# Editing a nanobody against an Xre family regulator

The starting design is a nanobody whose three binding loops, CDR1 to CDR3, rest against a largely helical patch of an Xre family DNA-binding transcriptional regulator from Acetobacteroides. All structures and binding outcomes here are computed predictions, not measurements.

Target sequence: MLKLNLHRILTLRGIENPYSHLRSKGYQRHKITNLMQGKNATVNLEELEYLCEAYGCTPNDLLEWTPSKKNENNESHPLQPLRRSKMPVSIYKIIETLPPDRLEELERYILEKDGK

Starting design: EVQLVESGGGLVQAGESLRLSCAASGSIIKDAAVGWYRQPPGKQREGVAAIYLFDRIQYAESVKGRFAISKANAKNTVYLQMNSLRPEDTAVYYCKVAYGFKTYWGQGTQVTVSS

Predicted complex (target, then binder):
Amino acid sequence: MLKLNLHRILTLRGIENPYSHLRSKGYQRHKITNLMQGKNATVNLEELEYLCEAYGCTPNDLLEWTPSKKNENNESHPLQPLRRSKMPVSIYKIIETLPPDRLEELERYILEKDGK
Amino acid sequence: EVQLVESGGGLVQAGESLRLSCAASGSIIKDAAVGWYRQPPGKQREGVAAIYLFDRIQYAESVKGRFAISKANAKNTVYLQMNSLRPEDTAVYYCKVAYGFKTYWGQGTQVTVSS
């Protein structure tokens, strides 16, 4: 099933309380519930554009595909690029625990990509 | 309702600098995505600089290295420092604030750069 998952990008940014974060950005409670759970999510294109502009991201960053059991092993499924890890973790937590040589490796990787 | 007031525009010579300010009503700038747009004479409005949520900054290629966007949360104000101005930077400059699923625009301030 395809769903809106703003929670993922917030978790990557180290937000421990997504609800409180979104409340501080002026969002109404019912809107936050819809955005975070994807339940009966009807996101019109104006709302999607707003989120992309506010967070500096694309619709692909806000979407997640969870395959049905029939499609669990279908590696050619066209939505495979939107398949995400089951439990996103804070990138800041990962960085805090890396040894120096792995941090230098990560830095080189990032600079090569940004240099292009 | 959020109101935005731009200031700091004017007439300058090429190579000079200007600093634009955008003051917002209410204490929202710390929690908003903010940006500057410009509309050159006879052309469509174009993005110049933005600070997204999580403080990610992006610039149009034509202004990189010359312009700097910033915000002062305590003053509820967004700034655009414009250095090494060129005649092609002549435009009406608008600030934009995105907060609470609403987008707010200032009325614009004219910047004119002569040769």

Residues are numbered sequentially along each chain, not by an antibody scheme. CDR1 reaches target Lys25 and Ala54, CDR2 lies across target Ala54, Tyr55 and their neighbors, and CDR3 gathers around target Tyr50.

## 1. L53W

Binder Leu53, in CDR2, touches target Lys25, Ala54 and Tyr55 and shares a backbone hydrogen bond with Ala54. What does the larger side chain of L53W do?

Predicted binding is reduced, and the nanobody cannot be placed reliably. The indole ring may be hard to accommodate with the other loops as they stand.

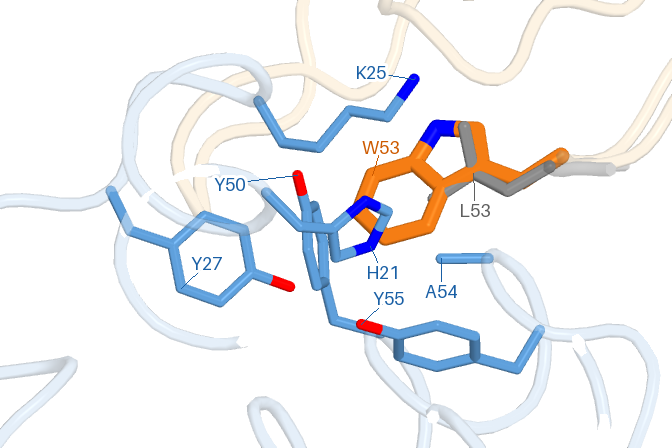
L53W near target Lys25, Ala54 and Tyr55, with the old side chain gray, the new one orange and target residues blue. Here and below, any dashes link polar atoms that lie close in one sampled model; only those that persist from model to model count as bonds in the text.

## 2. D31E and Y99L

Binder Asp31, in CDR1, touches target Ser24 and forms a salt bridge with Lys25, while CDR3's Tyr99 meets target Lys25 and Gly26. How do D31E and Y99L fare together?

The pair is predicted to weaken binding and leaves the pose uncertain. The longer acid might fit poorly, but this trial cannot separate the edits.

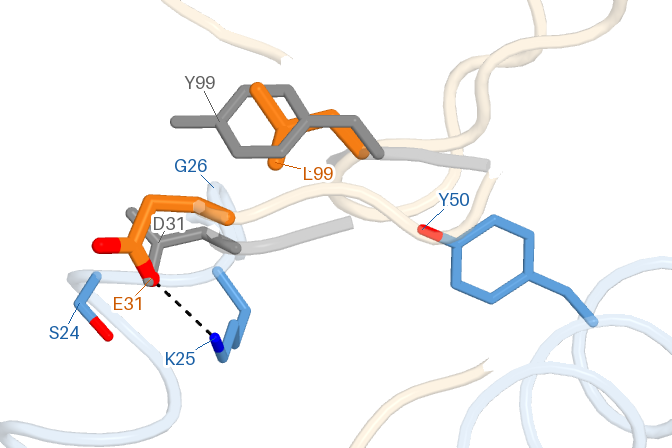
D31E and Y99L with target Ser24, Lys25, Gly26 and Tyr50.

## 3. F54L

CDR2's Phe54 lies against target Leu10, Arg13, Ile15, His21 and Tyr55. What happens when F54L removes its ring?

Predicted binding is essentially unchanged, so the edit is not kept. Leucine still reaches target Arg13, Ile15 and Tyr55, suggesting that the ring's extra reach adds little.

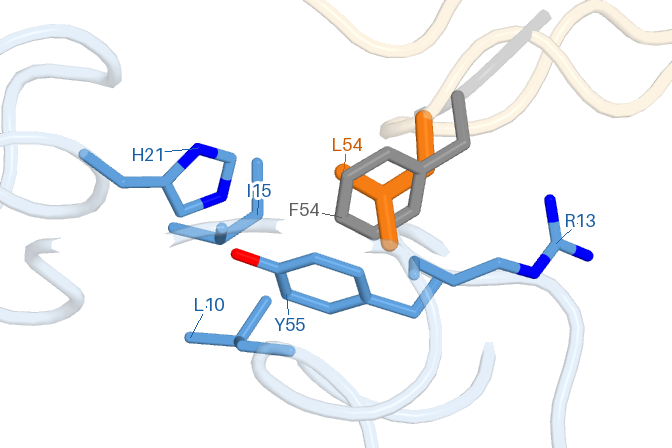
F54L among target Leu10, Arg13, Ile15, His21 and Tyr55.

## 4. K96R

Binder Lys96, in CDR3, forms a salt bridge with target Glu53. Does K96R make a difference?

It scores level with the start, and lysine stays. Arginine makes the same bridge, so either positive group appears to serve.

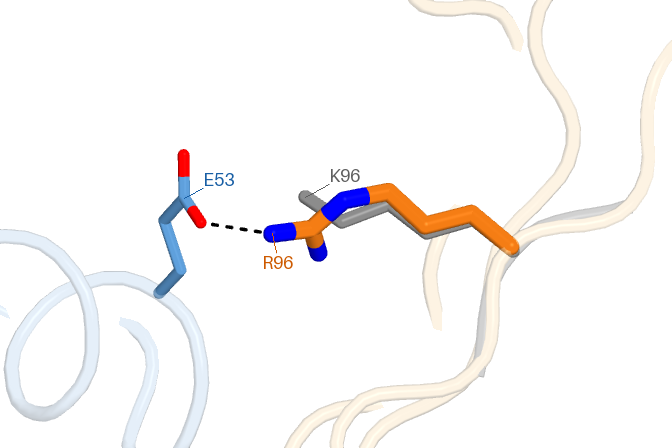
K96R beside target Glu53.

## 5. Y52F and F54G

CDR2's Tyr52 touches target Glu53, Tyr55 and Gly56, and binder Phe54 covers the patch around target Ile15. What if Y52F removes a hydroxyl and F54G a whole side chain?

Predicted binding is about the same, and neither edit is kept. Binder Phe52 meets target Ala54, Tyr55 and Gly56, while the glycine only grazes the target. Binder Thr103 gains a hydrogen bond to target Glu53, which may offset some lost contact.

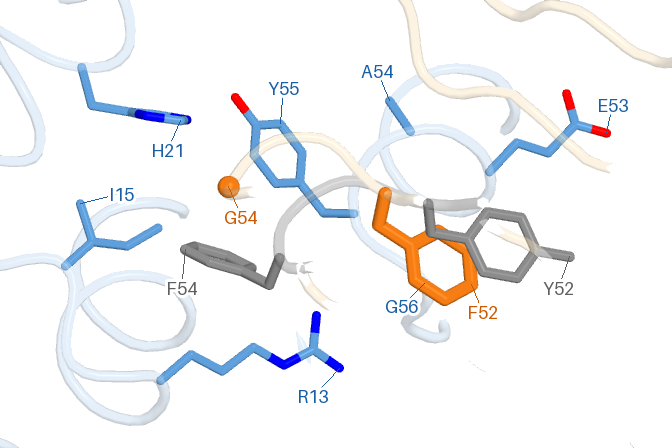
Y52F and F54G with target Ile15, His21, Ala54, Tyr55 and Gly56.

## 6. Y52R and L53T

Binder Tyr52 and Leu53 both rest on target Tyr55. How does this stretch of CDR2 respond to the more polar Y52R and L53T?

The variant scores below the start, with no dependable pose. Losing hydrophobic surface at either position is a plausible cause.

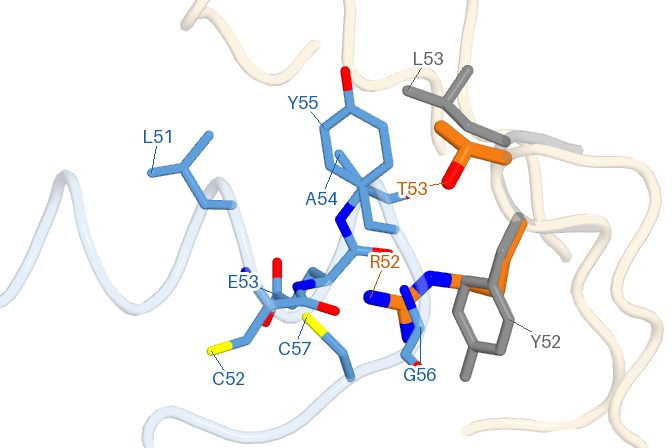
Y52R and L53T laid onto the earlier design's pose, near target Glu53, Ala54, Tyr55 and Gly56.

## 7. Y99L

Besides touching target Lys25 and Gly26, binder Tyr99 hydrogen-bonds to target Tyr50 through its backbone. What does Y99L do alone?

Predicted binding is roughly unchanged, and tyrosine stays. Leucine preserves the backbone bond and the Lys25 contact. This points to D31E, alone or in combination, as the problem in trial 2.

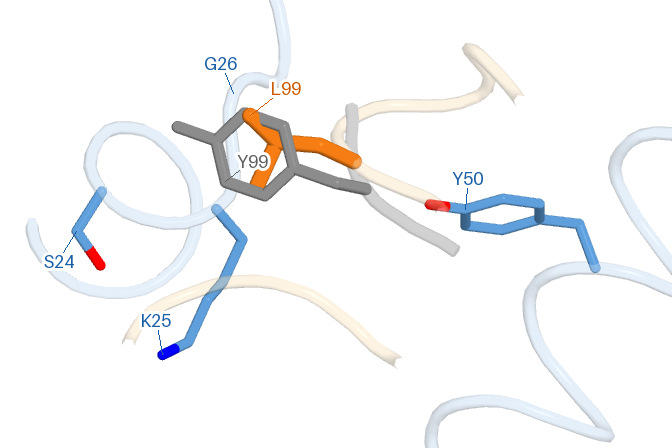
Y99L beside target Ser24, Lys25, Gly26 and Tyr50.

## 8. L53A and R56S

In CDR2, Leu53 covers target Ala54 and Tyr55, and binder Arg56 hydrogen-bonds to the backbone of target Gly56. What follows from shortening both with L53A and R56S?

These edits are predicted to diminish binding, and no reliable placement emerges. Lost packing, the lost hydrogen bond or both could be responsible.

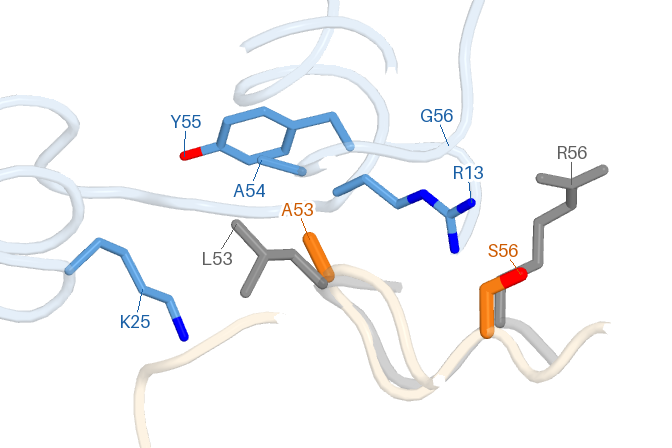
L53A and R56S with target Arg13, Lys25, Ala54, Tyr55 and Gly56.

## 9. L53W, A98L and G100R

Binder Leu53 contacts target Lys25, Ala54 and Tyr55. In CDR3, Ala98 touches target Tyr50, and the backbone of binder Gly100 bonds to target Lys25 and Tyr50. What if L53W, A98L and G100R enlarge all three?

Predicted binding is improved, making this the best design so far. Binder Trp53 keeps leucine's contacts and adds target Tyr50, binder Leu98 extends to target Glu53 and Ala54, and binder Arg100 rests on target Gly26. Binder Asp31 trades its salt bridge for a backbone hydrogen bond to target Lys25.

Since L53W alone scores below the start, its effect seems to depend on its companions. The tryptophan and leucine may jointly cover target Tyr50 and Ala54, though no single edit can take the credit.

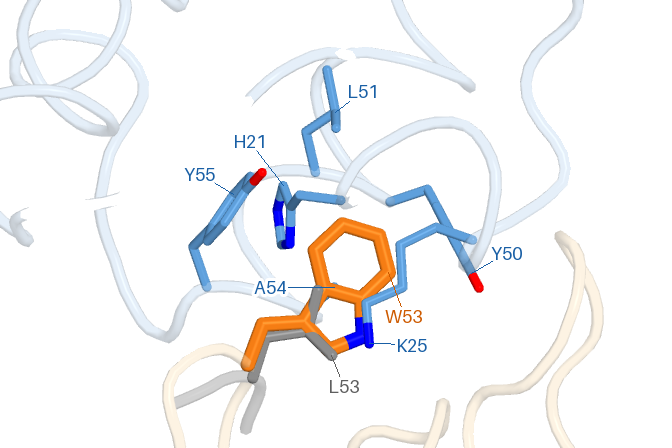
L53W among target His21, Lys25, Tyr50, Ala54 and Tyr55.

## 10. R100L

Binder Arg100 now lies against target Gly26. How does the uncharged side chain of R100L compare?

It scores below the best design so far. Leucine touches target Lys25 and makes a backbone hydrogen bond to target Tyr50, while binder Phe54 loses target Leu10. These contacts do not clearly explain the drop.

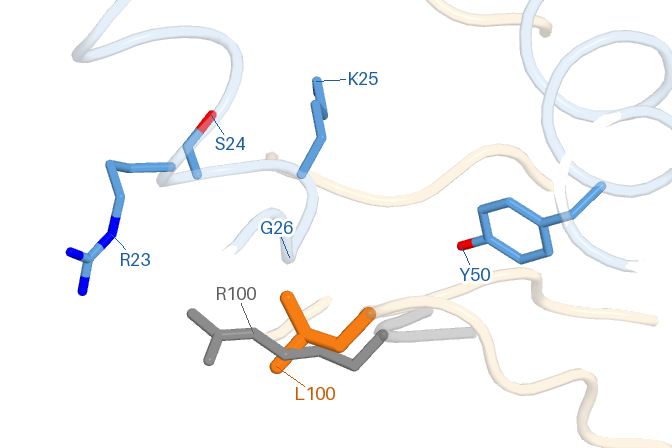
R100L near target Ser24, Lys25, Gly26 and Tyr50.

## 11. W53K

Binder Trp53 nestles among target Lys25, Tyr50, Ala54 and Tyr55. What does W53K do there?

Predicted binding is sharply reduced, and the pose becomes uncertain. Lysine probably gives up broad hydrophobic contact while bringing a like charge toward target Lys25.

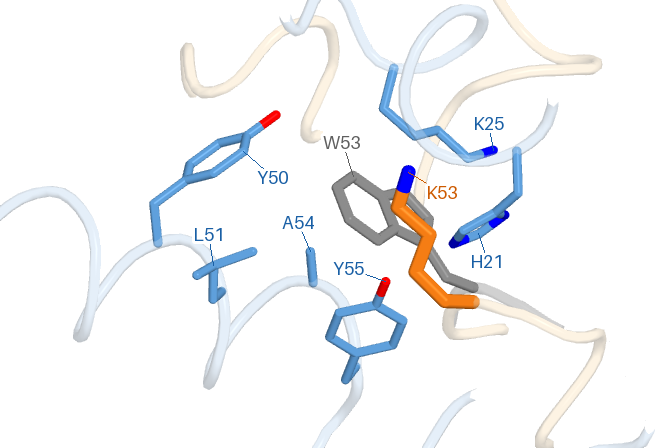
W53K laid onto the earlier design's pose, near target Lys25, Tyr50, Ala54 and Tyr55.

## 12. A33F and R100Q

CDR1's Ala33 touches target Ala54, and binder Arg100 touches target Gly26. What comes of A33F with R100Q?

The pair is predicted to weaken binding greatly, leaving no trustworthy pose. Phenylalanine may crowd a tight spot, and losing arginine may also contribute.

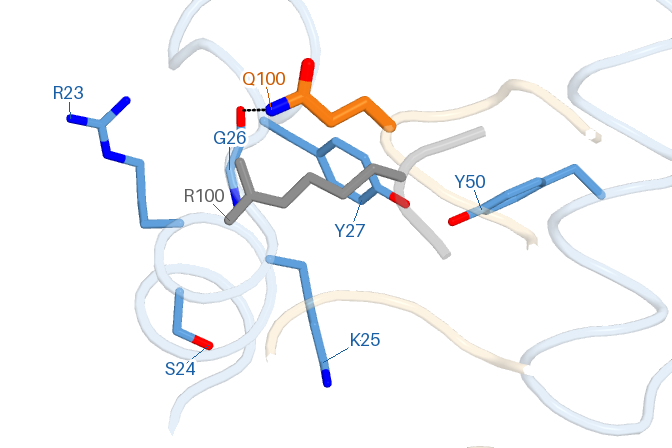
R100Q with target Ser24, Lys25, Gly26, Tyr27 and Tyr50.

## 13. F54G and Q58E

Binder Phe54 still covers the patch around target Arg13, Ile15 and His21, while CDR2's Gln58 makes no lasting target contact. How do F54G and Q58E fare?

They are predicted to boost binding, and both are carried forward. The glycine only brushes the patch, and the glutamate finds no steady partner. Binder Trp53 gains target Tyr27, binder Arg56 meets target Arg13, and binder Tyr99 regains its backbone bond to target Tyr50. Glycine might let the loop settle differently, but the two edits' contributions are not separated.

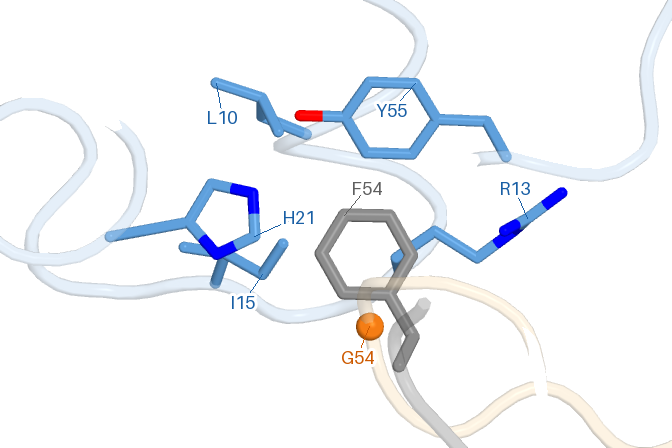
F54G beside target Leu10, Arg13, Ile15, His21 and Tyr55.

## 14. T103R

CDR3's Thr103 only just reaches target Glu53. What happens with the longer, positive side chain of T103R?

This edit is predicted to strengthen binding and joins the best design so far. Binder Arg103 forms salt bridges with target Glu49 and Glu53 and leans on Tyr50. That tyrosine also gains a backbone hydrogen bond from binder Lys102, while losing its packing with binder Phe101. Arginine's length and charge likely suit the two acids, which sit one helical turn apart.

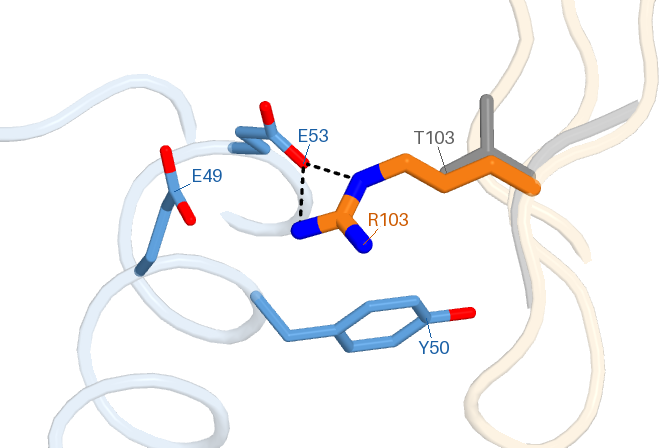
T103R with target Glu49, Tyr50 and Glu53.

## 15. L98I, Y99G and R100Y

Binder Leu98 contacts target Tyr50, Glu53 and Ala54, binder Tyr99 bonds to target Tyr50 through its backbone, and binder Arg100 touches target Lys25 and Gly26. What do L98I, Y99G and R100Y do to this run of CDR3?

The variant scores far below the best design so far and cannot be placed with confidence. Altered branching, a looser backbone or the lost charge could each disturb the loop.

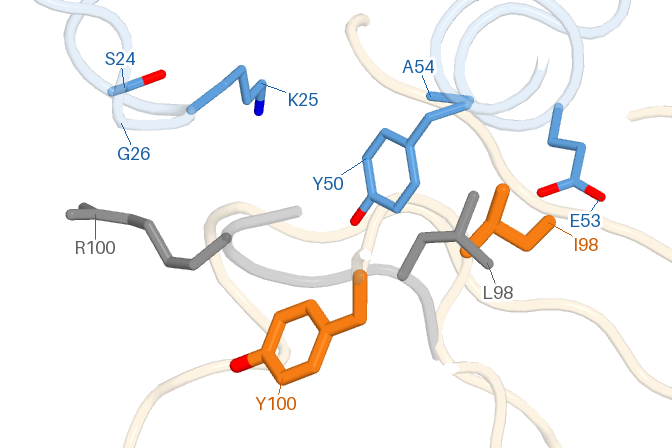
L98I and R100Y laid onto the earlier design's pose, near target Lys25, Gly26, Tyr50 and Glu53.

## 16. F101V

CDR3's Phe101 lies on target Gly26 and Tyr27, with a backbone hydrogen bond to target Tyr50. What is the effect of F101V?

Predicted binding is reduced, so phenylalanine stays. Valine keeps the bond and touches target Tyr27 and Tyr50, but loses Gly26. A broad ring probably covers this target loop better.

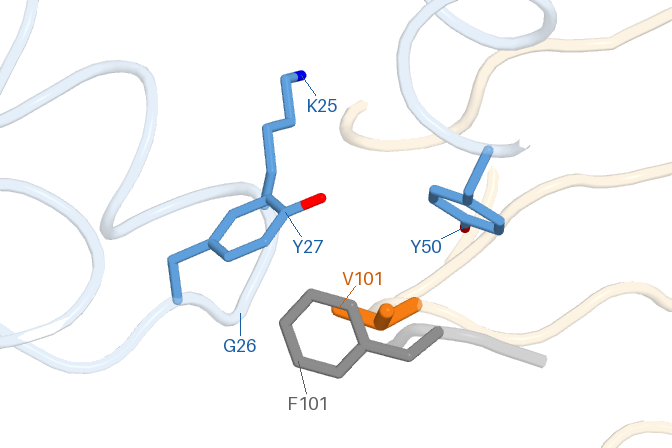
F101V beside target Lys25, Gly26, Tyr27 and Tyr50.

## The resulting design and what the target wants

The best design overall comes from trial 14 and carries L53W, F54G, Q58E, A98L, G100R and T103R. Its predicted binding is greatly improved over the start, and its interface is modeled with confidence.

Final design: EVQLVESGGGLVQAGESLRLSCAASGSIIKDAAVGWYRQPPGKQREGVAAIYWGDRIEYAESVKGRFAISKANAKNTVYLQMNSLRPEDTAVYYCKVLYRFKRYWGQGTQVTVSS

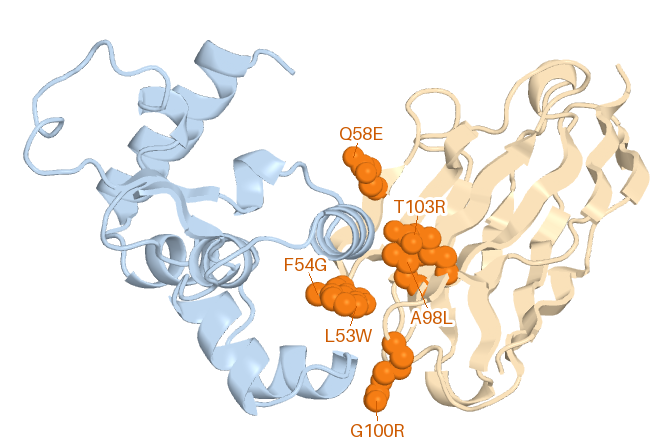
The whole final complex, with the target pale blue, the binder pale orange and side chains that differ from the start as orange spheres.

The predictions favor a hydrophobic center over target Tyr50, Ala54 and Tyr55, supplied by binder Trp53 together with Leu98 and flanked by an aromatic residue at 52. Beside it, they favor positive side chains at binder 96 and 103 for target Glu53, with Arg103 also reaching Glu49. Binder Arg100 and Phe101 cover the target from Lys25 to Tyr27, while the CDR3 backbone hydrogen-bonds to target Tyr50. Binder position 54 needs no large side chain, despite its many starting contacts.

The predictions argue against lysine at binder 53, leucine at 100, valine at 101, and Trp53 introduced on its own. With less certainty, because the edits come in groups, they also discourage small residues at 53, a longer acid at 31, bulk at 33 and remodeling 98 to 100 once Leu98 and Arg100 are in place.